Mutating a nanobody against a Rop-like protein

The target was a Rop-like protein from Pseudomonadota, with this sequence: MTDEELKKLEKEVKKAKRLAGEAAMELHDLIEDRLPDAYGELMAVAQNTYEACKVWDEANQKFLAASAATA

Its binding site was a helical surface running from basic Lys17 and Arg18, through small residues (Ala20, Gly21, Ala24) beside Glu22 and Met25, to His28 and an acidic patch of Asp29, Glu32 and Asp33.

The binder was a nanobody, numbered here sequentially rather than by an antibody scheme, and it started as: EVQLVESGGGVVQPGRSLRLSCAASGFRLSRSVMHWVRQAPGKGLEWIGNIQKDGTTNYNPSLKSLVTISRDDSTNTLYLQMNSLRAEDTAIYYCARENYFDGDLAYWGKGTLVTVSS

Structure prediction before any mutation:
Amino acid sequence: MTDEELKKLEKEVKKAKRLAGEAAMELHDLIEDRLPDAYGELMAVAQNTYEACKVWDEANQKFLAASAATA
Amino acid sequence: EVQLVESGGGVVQPGRSLRLSCAASGFRLSRSVMHWVRQAPGKGLEWIGNIQKDGTTNYNPSLKSLVTISRDDSTNTLYLQMNSLRAEDTAIYYCARENYFDGDLAYWGKGTLVTVSS
């Protein structure tokens, strides 16, 4: 794994973490400010947050594996 | 939907004070870390300070004696008080909401222009 390839994986982890944070903020705002009226949105918003966190976890696992291989 | 709207900018004489407002909708300020940032013409972004969820404020050391950040939870409005304004304080002033996971700024207002001119 080249240093360039490792930096690309790290960039992907950072991007995924940012997007997961944004999804989490939307879920929090729904719970705190819009329920019960907006309950019809809950399953979609929660699913989006779950998927964004899963993307982060997958990117993070790839980065950690790559880092261990080059150390 | 999250929105941040800054207001209170305008032309002001050196030595005067000015208070900027940032009206938030779609979320509660008391449940977020909020920041003020400015950009002078032709310059990069300069961090002014923040207010934590519990109301604790932190300031850019170069500005700490000139600015005060406050929050009114009943109106969901963030404030920036600026004193002893100088020509170098001419800038677009932004409020911004911090991302939950990475600490960077996720949502920005469109800014309000402050011009300090004699």
């Amino acid at each position: 794994m080249t240093d360039e390839e490792l930096k690309k994986l790290e960039k992907e982890v950072k991007k995924a973490k940012r997007l997961a944070g944004e999804a989490a903020m939307e879920l929090h705002d729904l719970i705190e400010d819009r329920l019960p009226d907006a309950y019809g949105e809950l399953m979609a918003v929660a699913q989006n947050t779950y998927e964004a966190c899963k993307v982060w976890d997958e990117a993070n696992q790839k980065f950690l594996a790559a880092s261990a291989a080059t150390a | 939907e999250v929105q941040l709207v800054e207001s209170g900018g305008g032309v002001v004489q050196p030595g005067r004070s000015l208070r900027l407002s940032c009206a938030a909708s779609g979320f509660r300020l008391s449940r977020s870390v909020m920041h003020w940032v400015r950009q002078a013409p032709g310059k990069g972004l300069e961090w002014i300070g923040n207010i934590q969820k519990d109301g604790t404020t932190n300031y850019n050391p170069s500005l700490k004696s000139l600015v005060t950040i406050s929050r009114d939870d009943s109106t969901n409005t963030l404030y920036l008080q600026m004193n002893s304004l100088r020509a170098e304080d001419t800038a677009i002033y932004y409020c911004a909401r911090e991302n939950y996971f990475d600490g960077d700024l996720a949502y920005w207002g469109k800014g309000t222009l402050v011009t300090v001119s004699s």

All structures and binding effects below came from computation, not from experiments. Each design was made from the best one so far, which I call the template, and compared with it.

The first design was E98D/D102G, and predicted affinity was reduced. In the binder's CDR3, Glu98 had only grazed target Met25, while Asp102 had formed a salt bridge with target Arg18. The mutant could not be placed reliably on the target. Losing the bridge and loosening the loop with glycine were plausible causes, but the mutations were not separated.

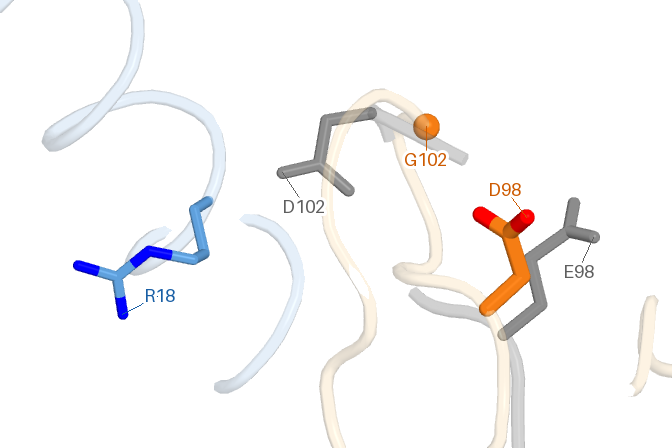
Binder mutations D102G and E98D with target Arg18, showing old side chains in gray, new ones in orange and the target residue in blue. Here and below, any dashes link polar atoms that lie close in one sampled model; the text follows the consensus of the predictions, so the two can differ.

The Q52E form was predicted to perform on a par with the template. Neither glutamine nor glutamate at this CDR2 position kept a steady contact with the target, so the added charge had no obvious partner. The starting sequence remained the template.

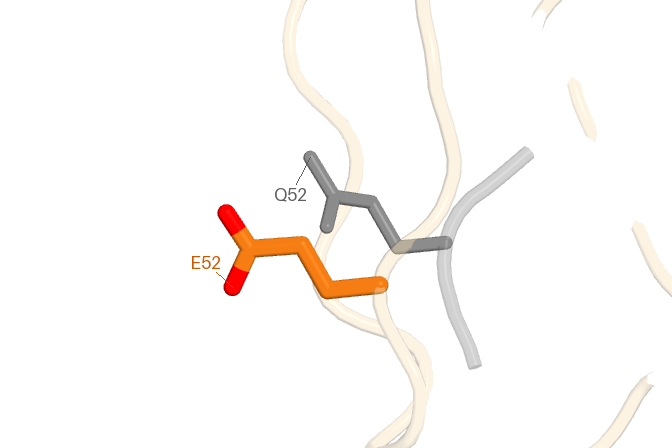
Binder mutation Q52E, with no target residue close enough to draw.

Per the model, R31H probably boosted affinity. In CDR1, Arg31 had rested against target His28 and Glu32 and formed salt bridges with Glu32 and Asp33. Histidine kept the packing but gave up the bridges, and the backbone of binder Leu105 lost a hydrogen bond to target Arg18. The contacts did not explain the gain, though a shorter side chain may cost less to hold still. R31H was carried forward.

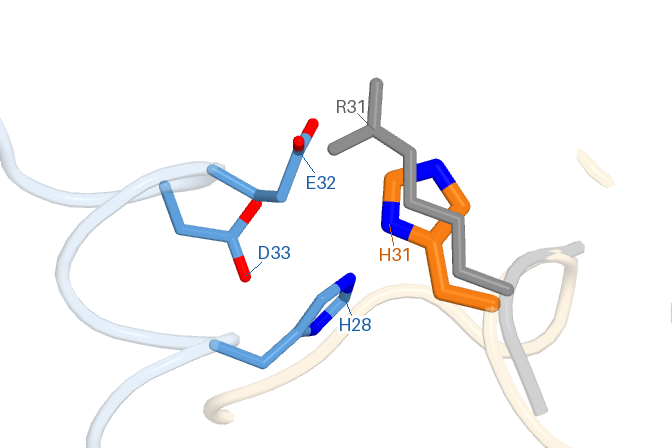
Binder mutation R31H beside target His28, Glu32 and Asp33.

For H31S/G103D, the model indicated impaired binding. Where histidine had packed against target His28 and Glu32, serine only brushed His28. CDR3 position 103 made no lasting contact before or after. Binder Asn99 gained contacts with target Met25 and the Glu22 backbone, apparently without compensating. Neither mutation could be blamed alone, and both were dropped.

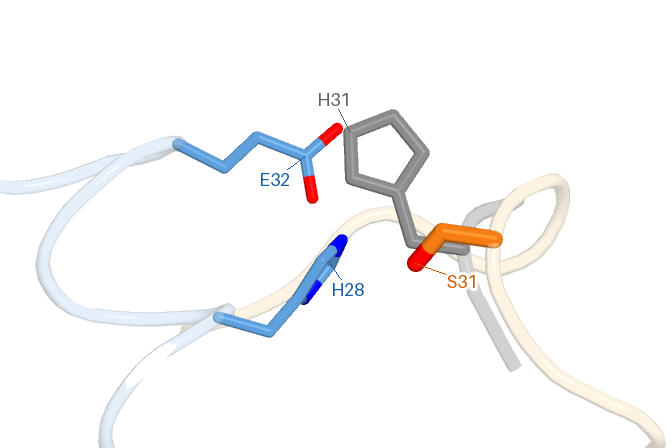
Binder mutation H31S beside target His28 and Glu32.

Following D102T, the binder was expected to bind more weakly. Aspartate's packing and salt bridge with target Arg18 gave way to glancing contacts with Lys17 and Gly21. The wider interface shifted too: binder Arg28 and His31 gained hydrogen bonds to target Asp33, but His31 left target His28 and binder Tyr100 left target Met25. In this template, the aspartate seemed to help seat the loop, and it stayed.

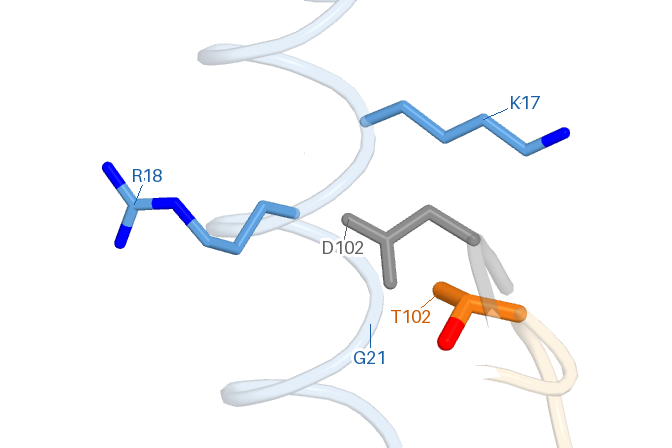
Binder mutation D102T with target Lys17, Arg18 and Gly21.

Computed affinity after E98Q was essentially unchanged. Glutamine skimmed target Met25 just as glutamate had, suggesting that the charge at this CDR3 position contributed little. The mutation was not kept.

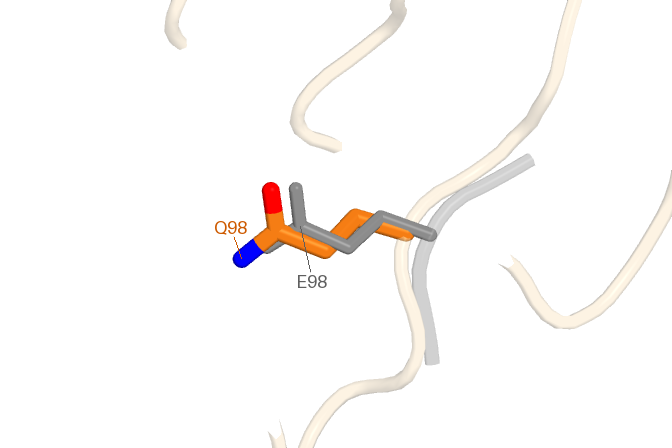
Binder mutation E98Q, with no target residue near enough to show.

The F101Q form performed far worse than the template in the prediction. Phe101 in CDR3 had lain across target Lys17, Ala20, Gly21 and Ala24, and with glutamine no dependable binding arrangement emerged. Alanine and glycine leave a shallow, largely nonpolar patch on a helix, which likely suited a flat ring much better than a flexible amide.

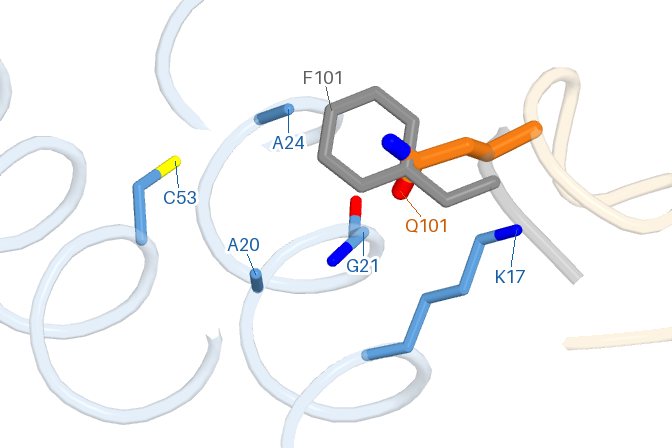
Binder mutation F101Q with target Lys17, Ala20, Gly21, Ala24 and Cys53.

According to the model, H31Y probably raised affinity. Tyrosine kept histidine's contacts with target His28 and Glu32, extended them to Asp29 and Asp33, and hydrogen bonded to Asp33. A longer aromatic side chain tipped with a hydrogen bond donor was a reasonable match for this acidic patch. This design became the template.

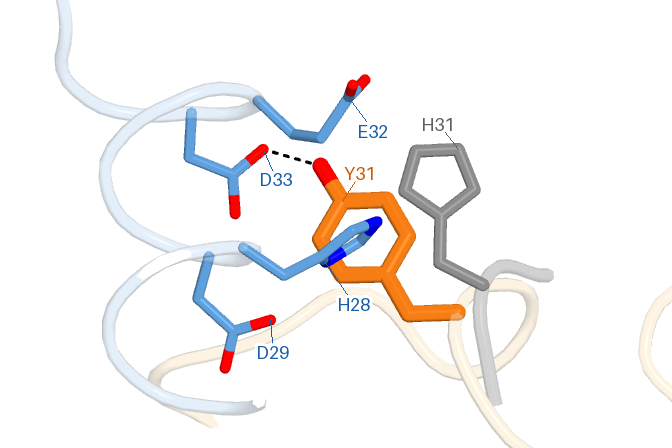
Binder mutation H31Y with target His28, Asp29, Glu32 and Asp33.

The model's verdict on Q52E/D102T was improved binding. Binder position 52 still had no steady contact with the target. Asp102 in this template had packed against target Lys17 and Arg18, and threonine kept that packing while losing the Arg18 salt bridge. Earlier, Q52E alone had been neutral and D102T alone harmful, so either the pairing or the arrival of Tyr31 may have mattered. The contacts did not settle which. Both mutations were carried forward.

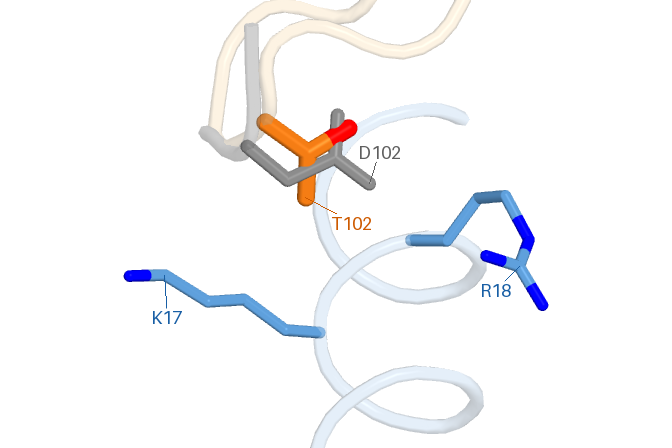
Binder mutation D102T beside target Lys17 and Arg18.

Following F27R/Y31F, predicted binding was far weaker. In CDR1, Phe27 had lightly touched target Asp29 and Asp33, while Tyr31 had supplied the hydrogen bond to Asp33. The mutant had no convincing docked position. Phenylalanine lacks the bonding hydroxyl, and arginine at 27 could have disturbed the loop's shape, but their effects could not be told apart.

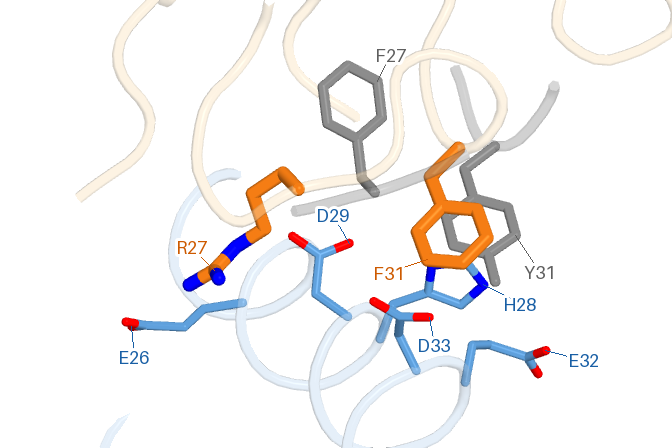
Binder mutations Y31F and F27R with target Glu26, His28, Asp29, Glu32 and Asp33.

Modelled affinity after F101Y was sharply reduced. Phenylalanine had covered target Lys17, Ala20, Gly21 and Ala24, and adding just a hydroxyl left the binder without a reliable placement. My reading was that this patch offered the hydroxyl either too little room or no polar partner.

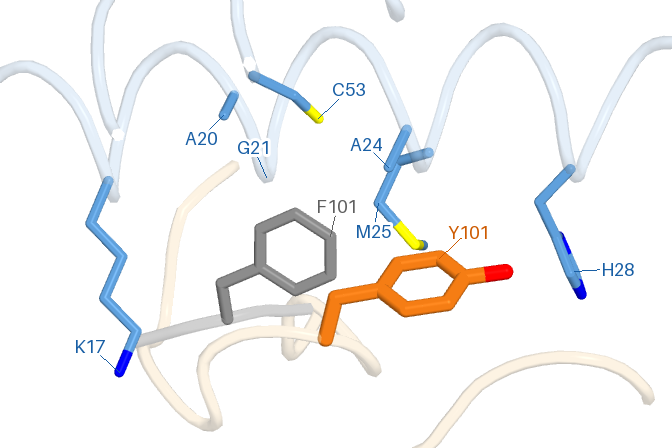
Binder mutation F101Y with target residues including Lys17, Ala20, Gly21 and Ala24.

The Y31S form was computed to do about as well as the template. Serine lost the hydrogen bond to target Asp33 and only grazed His28 and Glu32, while binder Arg28 gained packing against Glu32. That may have compensated, and it suggested that tyrosine's hydrogen bond was dispensable in this background. The template kept Tyr31.

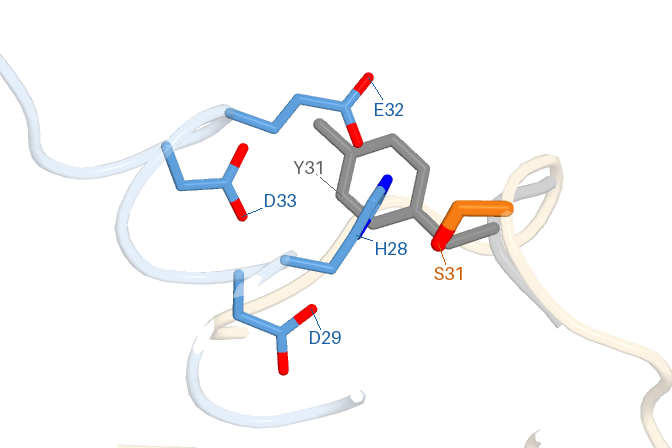
Binder mutation Y31S with target His28, Asp29, Glu32 and Asp33.

Per the model, Y31H/N99D probably lowered affinity by a large margin. Histidine gave up the contacts with target Asp33. In CDR3, Asn99 had sat against target Gly21 and hydrogen bonded to the Arg18 backbone. Aspartate stayed on Gly21 but bonded to the Glu22 backbone, close to that residue's negative charge, and binder Asp104 lost its salt bridge to target Arg18. Repulsion was a likely contributor, although N99D was never tried alone.

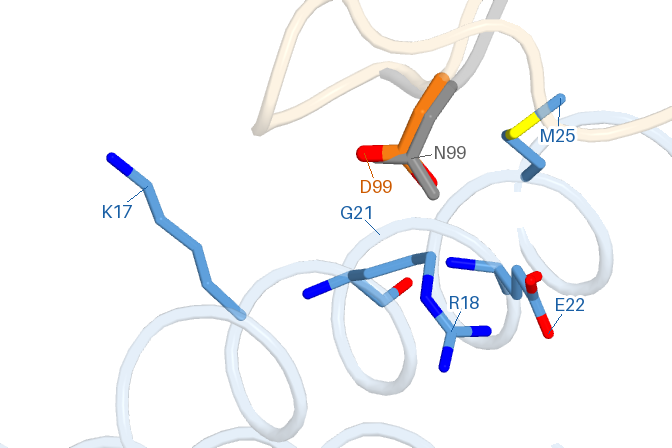
Binder mutation N99D with target Lys17, Arg18, Gly21, Glu22 and Met25.

For D104T, the model returned impaired binding. Asp104 in CDR3 had packed against target Arg18 and paired with its charge, whereas threonine hardly reached it. With Asp102 already replaced, this removed the remaining salt bridge to Arg18, which probably explained the loss.

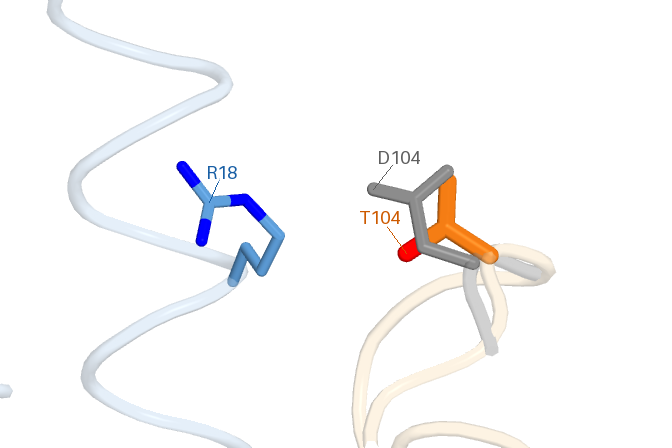
Binder mutation D104T beside target Arg18.

After Y100V, the binder was predicted to bind much more weakly. Tyr100 in CDR3 had spanned target Ala24, Met25 and His28 and hydrogen bonded to His28. Valine reached only Gly21 and Met25. Binder Tyr31 also lost its hold on target Asp33, where binder Arg28 formed a salt bridge instead, and Asp104 lost its packing against target Arg18. The central ring therefore seemed to help position both ends of the interface.

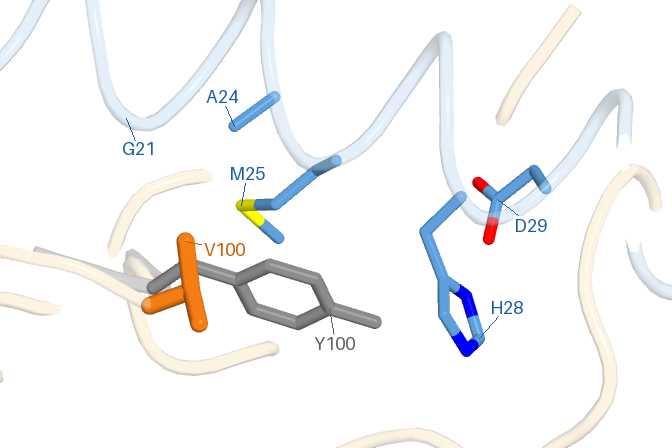
Binder mutation Y100V with target Gly21, Ala24, Met25, His28 and Asp29.

Predicted affinity after F101Y/D104E was greatly reduced. Binder Phe101 had covered the small residues around target Gly21, and Asp104 had paired with target Arg18, but the mutant gave no trustworthy complex to compare. F101Y alone had already caused a large loss, so this said little about the longer acid at 104.

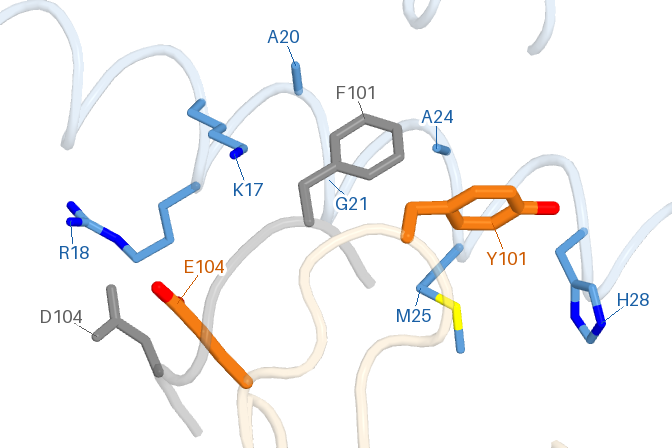
Binder mutations F101Y and D104E with target residues including Lys17, Arg18, Gly21 and Ala24.

The L29V/G103D form was predicted to outperform the template. Neither position 29 in CDR1 nor 103 in CDR3 held a steady target contact before or after, so the contacts offered no explanation. An effect on loop shape was possible. G103D had also been part of a losing pair with H31S, and neither mutation could take the credit alone. Both were kept.

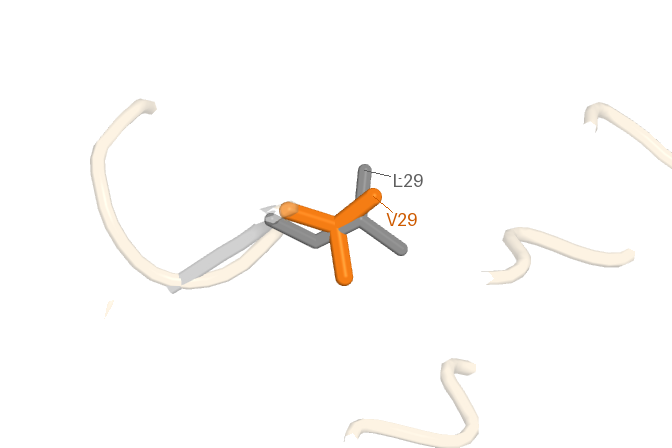
Binder mutation L29V, with no target residue close enough to draw.

The best design overall carried L29V/R31Y/Q52E/D102T/G103D. It was predicted to bind far better than the starting nanobody, with a confidently modelled interface, and its sequence was: EVQLVESGGGVVQPGRSLRLSCAASGFRVSYSVMHWVRQAPGKGLEWIGNIEKDGTTNYNPSLKSLVTISRDDSTNTLYLQMNSLRAEDTAIYYCARENYFTDDLAYWGKGTLVTVSS

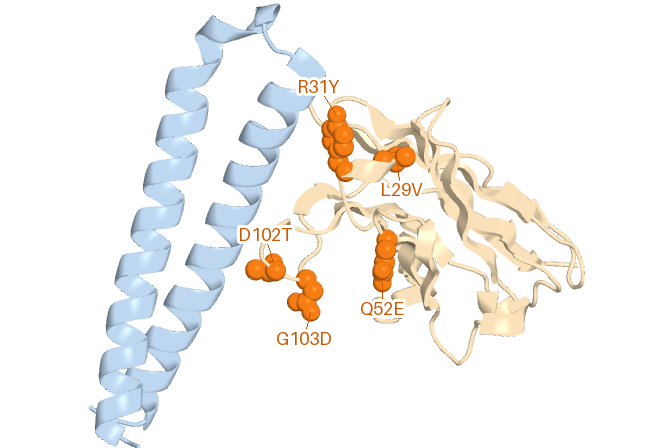
The whole final complex, with the target in pale blue, the binder in pale orange and side chains that differ from the start as orange spheres.

Taken together, the predictions favored an aromatic CDR3 core, with Phe101 over the target's alanine and glycine patch and Tyr100 reaching across Met25 to His28. Beside these, they favored neutral Asn99 against target Gly21 and acidic Asp104 paired with target Arg18. Binder Arg97 bridged to target Asp29 and joined Ala106 and Tyr107 around target Met25, though these positions were never varied. At binder position 31, tyrosine beat histidine and histidine beat arginine despite the acidic surroundings, yet serine later roughly matched tyrosine. Threonine at 102 was favored only in the company of Glu52 and Tyr31. The things to avoid, by these predictions, were a polar group at 101, a short side chain like valine at 100, loss of the acid at 104 and, less certainly, a negative charge at 99 next to target Glu22.